The target is a DUF3888 domain-containing protein from Bacillaceae, and the sequence used may represent a single domain. The site combines a helical surface with a neighboring loop and strand, placing hydrophobic side chains among charged ones.

Target sequence: MNTLRNIRTESAFLRFLGPSILEIMERYGDNQLYMDAKIETIIFNEQKDTYEVALHVGFEGAHNPPYHFIRMVLRIPGEEKKTGHYDVISY

Starting nanobody (VHH): QVQLVESGGGLAQAGGSLRLSCAASGRTSSTKLMAWFRQPPGKEREFVAAGIWSRGRTYYADSVKGRFTISRDNAKNTVYLQMNSLKPEDTAVYYCAADDDYGRGLRTGEAYWGQGTQVTVSS

All structures and binding changes described here are computational predictions, not experimental observations. Numbering is sequential along each chain, and residues belong to the binder unless assigned to the target.

Initially, Leu33, Phe47 and Tyr59 surround target Leu33, while Phe37, Leu106 and Arg107 meet target Met35. CDR3 lies against the helical surface. This design is the first lead.

## Mutant 1

Status of Arg55Ile/Gly103Pro/Arg107Tyr: predicted affinity diminished versus the starting design. In the lead, Arg55 in CDR2 grazes target Pro19 and Glu23, while Gly103 and Arg107 in CDR3 border target Met35. The mutant cannot be placed reliably. Proline may restrict the loop, and two positive charges are lost.

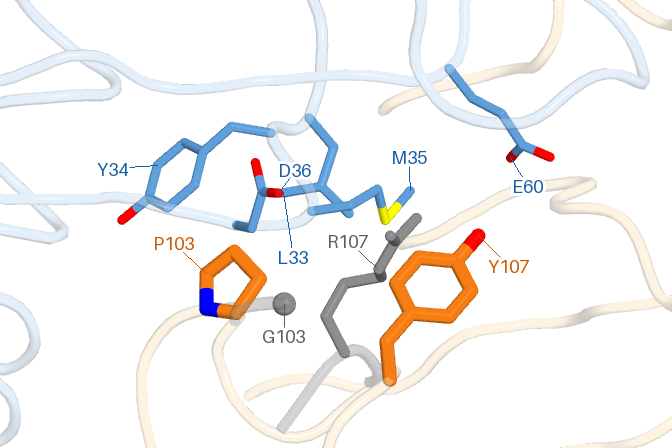
Arg107Tyr and Gly103Pro near target Met35, Asp36 and Glu60, with old side chains gray, new ones orange and target residues blue. In every panel, a dashed line is a polar contact in that particular model; the text goes by what most predictions agree on, which may be fewer bonds.

## Mutant 2

When Arg57Gln/Arg104His is introduced into the current lead, predicted binding declines. In CDR2, the salt bridge from position 57 to target Glu26 becomes a hydrogen bond, and in CDR3, position 104 moves from target Leu14 to Arg15. The binder shifts, gaining contacts with target Asn31 and Asp36 but losing packing by Tyr102 and Leu106, which may outweigh those gains.

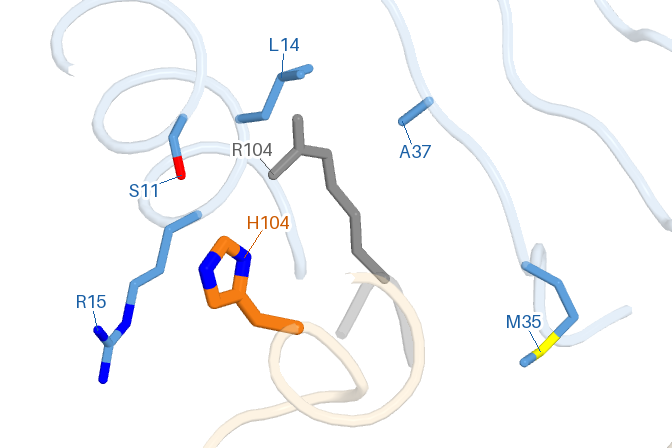
Arg104His near target Ser11, Leu14 and Arg15.

## Mutant 3

Ile52Val/Asp101Asn/Leu106Phe rates as a winner for predicted binding and is carried forward. Val52 in CDR2 rests against target Leu22, which isoleucine only brushed. Asn101 trades a salt bridge to target Arg15 for a hydrogen bond, and Phe106 keeps the contact with target Met35. Arg55 gains packing against target Glu23, and Arg104 a hydrogen bond to target Ser11. A better overall fit is plausible, but no single change can be credited.

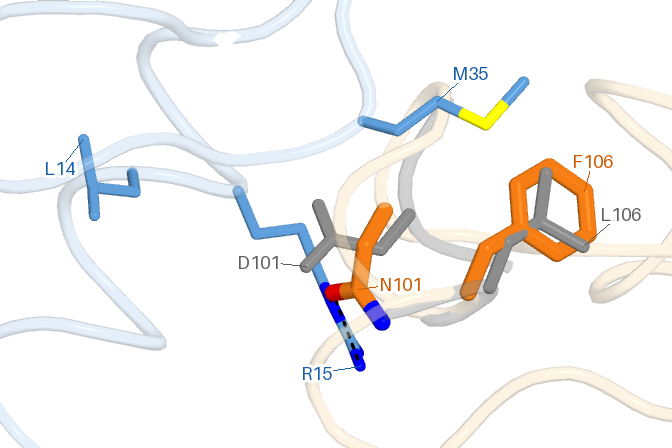
Asp101Asn and Leu106Phe near target Leu14, Arg15 and Met35.

## Mutant 4

Status of Arg57Glu/Arg104Glu/Arg107Thr: predicted affinity greatly diminished versus the current lead. In the lead, Arg57 pairs with target Glu26, Arg107 pairs with target Asp36 and Glu60, and Arg104 hydrogen-bonds to target Ser11 and Ala37. No dependable complex emerges, probably because removing three arginines and adding two acids opposes the site's negative charges.

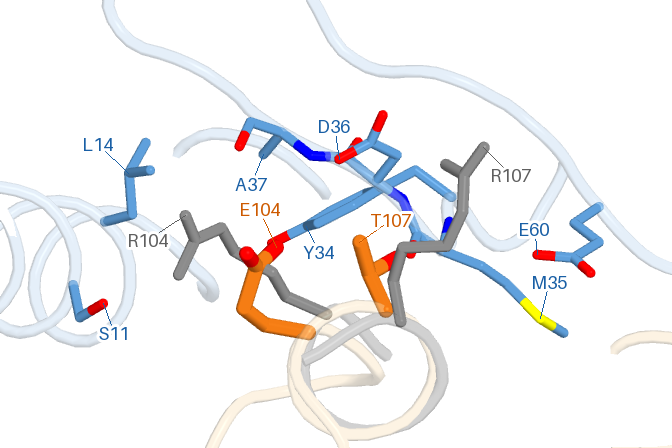
Arg104Glu and Arg107Thr, overlaid on the earlier pose, near target Ser11, Asp36 and Glu60.

## Mutant 5

When Arg55Tyr/Asn101Asp/Gly103Met is introduced, modelled binding declines sharply. Tyrosine cannot reproduce the Arg55 salt bridge to target Glu26, and methionine adds bulk beside target Tyr34 and Met35. The mutant's orientation is uncertain, but these are likelier causes than Asp101, which the starting design accommodates.

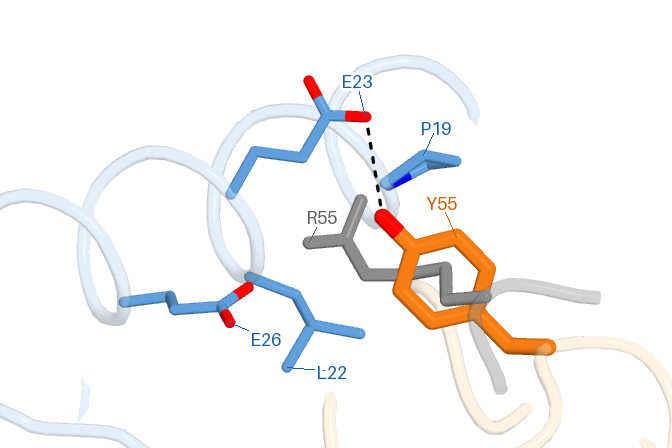
Arg55Tyr near target Leu22, Glu23 and Glu26.

## Mutant 6

Thr58Leu/Tyr102His/Arg104Lys rates as a heavy loser for predicted binding. Thr58 in CDR2 hardly reaches target Asn31, whereas Tyr102 covers target Gly18, Pro19 and Leu22. Histidine offers less hydrophobic surface, and lysine lacks the branched group with which Arg104 can hydrogen-bond to two partners. Without a reliable mutant structure, both explanations remain inferences.

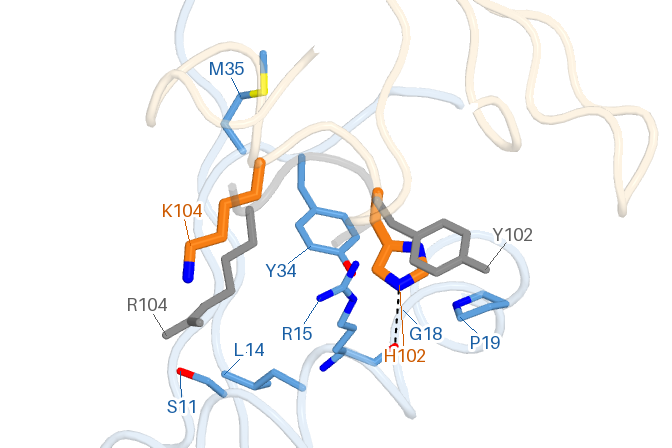
Tyr102His and Arg104Lys near target Ser11, Leu14, Gly18 and Pro19.

## Mutant 7

Status of Tyr59Asn/Gly103Leu/Phe106Gly: computed affinity far below that of the current lead. The changes remove two aromatic rings, one from CDR2 along target Asn31 to Leu33 and one from CDR3 against target Met35. Lost packing and crowding at position 103 could each explain why no convincing arrangement is found.

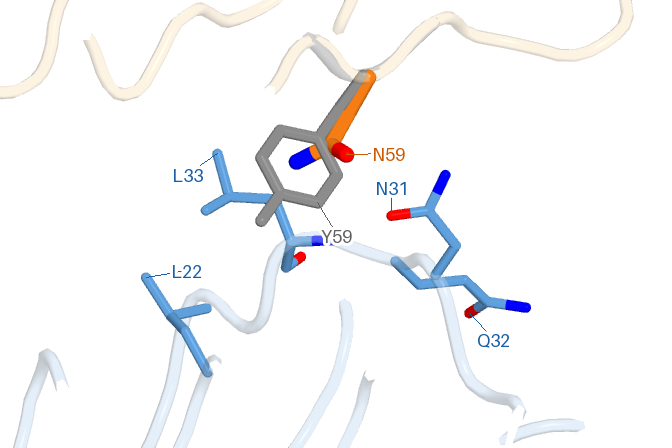
Tyr59Asn, overlaid on the earlier pose, near target Asn31, Gln32 and Leu33.

## Mutant 8

When Tyr102Gln/Gly103Tyr/Arg107Tyr is introduced, predicted binding falls steeply. CDR3 gives up its ring against target Gly18 and Pro19, as well as the charge that pairs with target Asp36 and Glu60. The new contacts are unresolved, but tyrosines elsewhere in the loop apparently do not compensate.

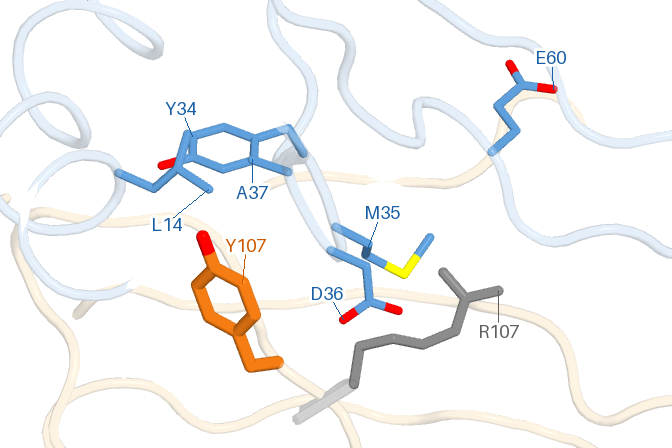
Arg107Tyr near target Met35, Asp36 and Glu60.

## Mutant 9

Leu33Tyr/Val52Leu/Tyr59Phe counts as a large loss for predicted binding. In the lead, Leu33 in CDR1 and Tyr59 both contact target Leu33, and Val52 meets target Leu22. Enlarging two side chains may overfill this hydrophobic region, although the missing Tyr59 hydroxyl could also matter. The model is too uncertain to distinguish these possibilities.

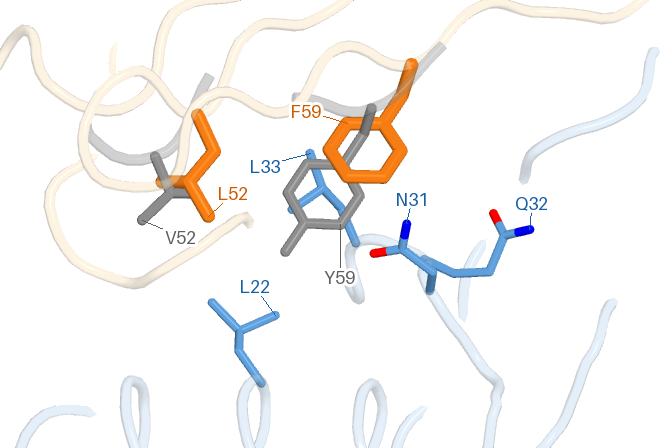
Tyr59Phe and Val52Leu near target Leu22, Asn31 and Leu33.

## Mutant 10

Status of Arg55Val/Arg57Lys/Arg107Leu: predicted affinity roughly retained, and the current lead stays. Val55 contacts target Pro19, Lys57 preserves a salt bridge to target Glu26, and Leu107 still lies against target Met35 and Asp36. Salt bridges from positions 55, 107 and 110 disappear, suggesting that they are dispensable here or offset by new packing.

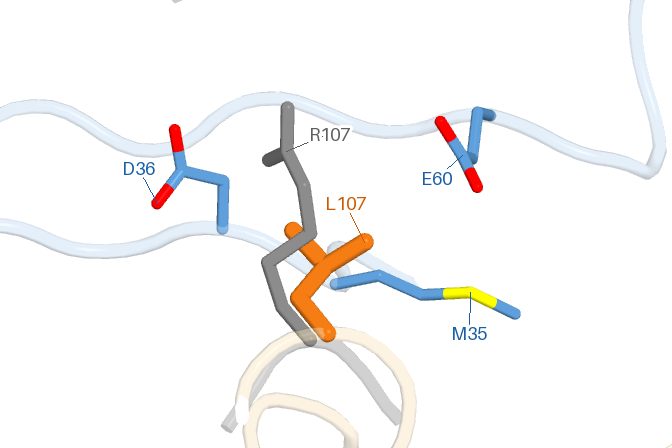
Arg107Leu near target Met35, Asp36 and Glu60.

## Mutant 11

When Asn101Trp/Arg107Gln is introduced, computed binding declines severely. A bulky indole replaces the small amide bonded to target Arg15, and position 107 loses its charge. No credible complex results. Because mutant 10 tolerates a neutral residue at 107, tryptophan is the stronger suspect, though glutamine may also pack less well than leucine.

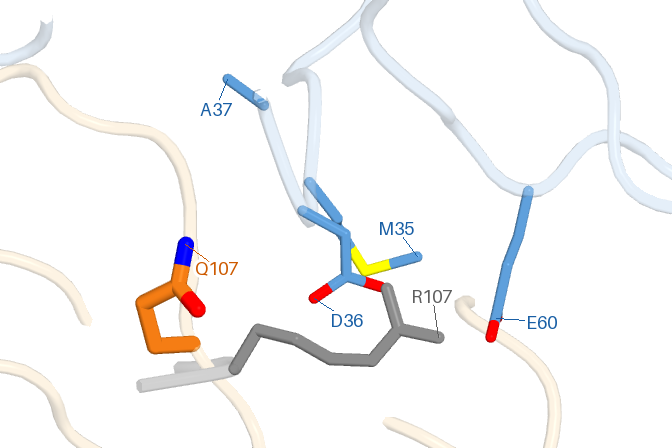
Arg107Gln near target Met35, Asp36 and Glu60.

## Mutant 12

Ala50Phe/Asn101Trp/Gly103Tyr is a loser by a wide margin for predicted binding. Ala50 in CDR2 lightly touches target Leu33 in the lead, while Asn101 meets target Arg15 and Gly103 skirts target Tyr34. Three large rings may leave too little room for close approach, although the mutant's placement is unresolved.

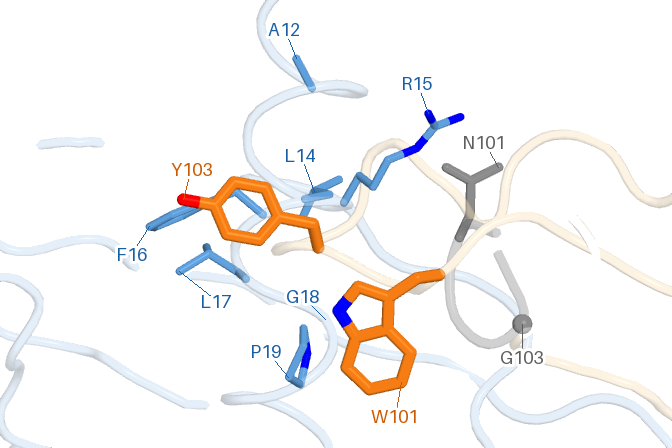
Gly103Tyr and Asn101Trp, overlaid on the earlier pose, near target Leu14, Arg15 and Gly18.

## Mutant 13

Status of Val52Leu/Tyr59Thr/Asp100Glu: predicted affinity improved over the current lead, which this mutant replaces. Position 52 moves from target Leu22 to target Leu33, and the smaller Thr59 contacts target Leu33 and Met35. In CDR3, Glu100 forms a salt bridge with target Arg15, which the shorter aspartate scarcely reached.

The binder shifts, bringing framework Phe47 to target Glu60 and Asn64, while Phe37 leaves target Met35. Asn101 transfers its hydrogen bond from target Arg15 to the backbone of target Ser11. Val52Leu also appears in mutant 9, so that loss probably depends on the accompanying changes.

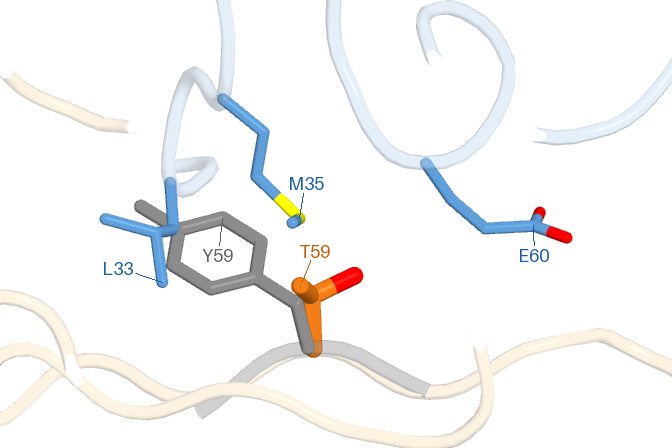
Tyr59Thr near target Leu33, Met35 and Glu60, with the old binder overlaid on the new pose.

## Mutant 14

When Leu52Ser/Arg57Met is introduced, predicted binding improves, and both changes are kept. Ser52 largely withdraws from target Leu33. Met57 gives up the salt bridge to target Glu26 and a hydrogen bond to target Gln32, and lies along target Asn31, Gln32 and Leu33. Framework Lys65 gains a salt bridge to target Glu60, while Glu100 and Tyr102 lose some packing. The flexible, nonpolar methionine may suit this loop, but the contacts explain the gain only partly.

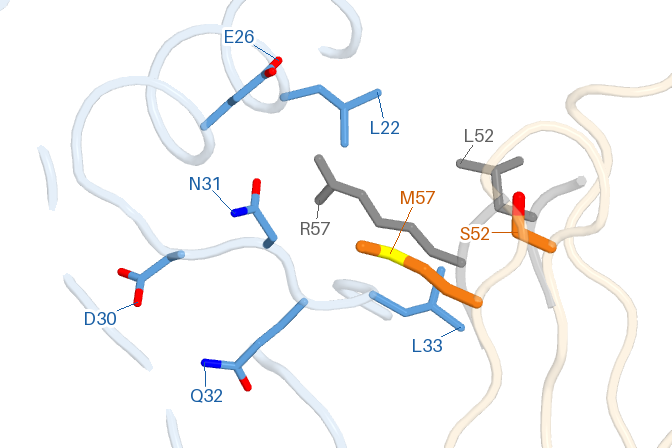
Arg57Met and Leu52Ser near target Glu26, Asn31, Gln32 and Leu33.

## Mutant 15

Leu33Met/Gly51Ala rates as a loser for predicted binding. Local contacts hardly differ: Met33 still meets target Leu33 and Met35, and position 51 in CDR2 remains peripheral. The cost may lie farther away, where Lys65 loses its salt bridge and the backbones of Tyr102 and Gly103 lose hydrogen bonds to target Asp36 and His63. Contacts regained with target Glu26 and Leu22 appear insufficient to compensate.

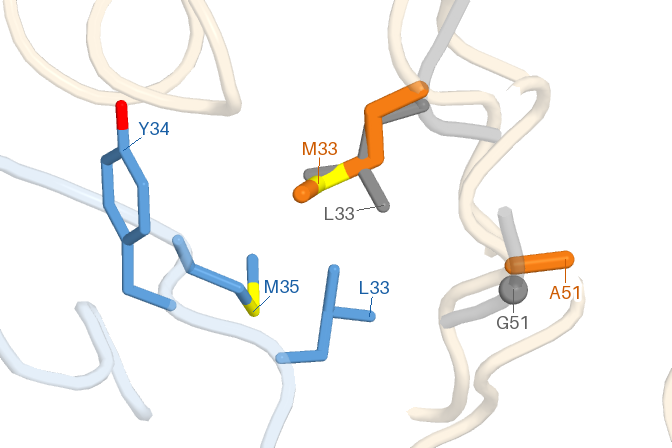
Leu33Met and Gly51Ala near target Leu33, Tyr34 and Met35.

## Mutant 16

Status of Thr59Tyr/Arg104Ala: predicted affinity greatly diminished versus the current lead. Alanine removes a side chain that pairs with target Glu10, rests on target Leu14 and hydrogen-bonds to target Ser11 and Ala37. Tyrosine, accommodated in earlier leads, may no longer fit where Thr59 meets target Met35. No trustworthy structure is obtained, and either change could contribute.

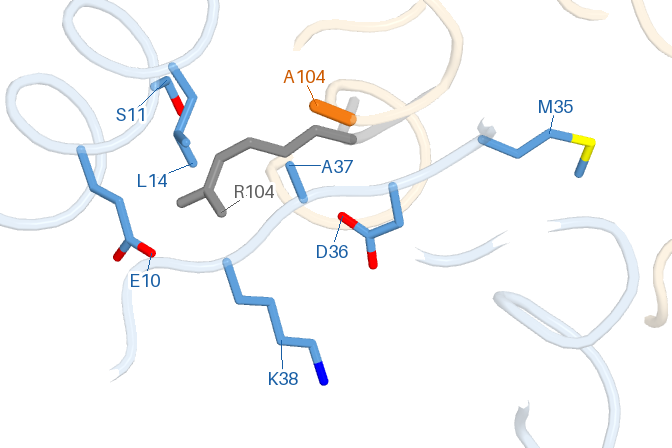
Arg104Ala, overlaid on the earlier pose, near target Glu10, Ser11, Leu14 and Ala37.

## Resulting design and site preferences

The overall best is mutant 14, which differs from the start by Ile52Ser/Arg57Met/Tyr59Thr/Asp100Glu/Asp101Asn/Leu106Phe. Its predicted binding is far better than that of the starting design, and its interface is modelled with moderate confidence.

Final sequence: QVQLVESGGGLAQAGGSLRLSCAASGRTSSTKLMAWFRQPPGKEREFVAAGSWSRGMTTYADSVKGRFTISRDNAKNTVYLQMNSLKPEDTAVYYCAADENYGRGFRTGEAYWGQGTQVTVSS

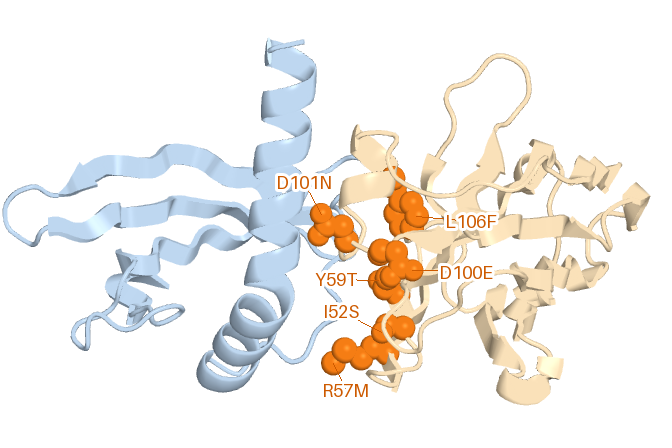
The final complex, with the target pale blue, the binder pale orange and side chains that differ from the start as orange spheres.

The predictions favor a CDR3 that engages both helix and strand. Glu100 supplies a long acid for target Arg15, Asn101 a small polar group, and Arg104 a cation that links target Glu10, Ser11 and Ala37. Aromatic Tyr102 packs against target Gly18 and Tyr34, and Phe106 against target His63. Around target Leu33 and Met35, the preferred surface is uncharged, comprising binder Leu33, Phe47, Met57 and Thr59, with Lys65 pairing with target Glu60 nearby. The arginines at 55, 57 and 107 appear replaceable in suitable combinations.

The predictions disfavor replacing Tyr102, Gly103 or Arg104, placing tryptophan at 101, adding bulk at 33 or 50, and exchanging interface arginines for acids. Because every mutant combines changes, these preferences are inferred from combinations rather than established for single residues.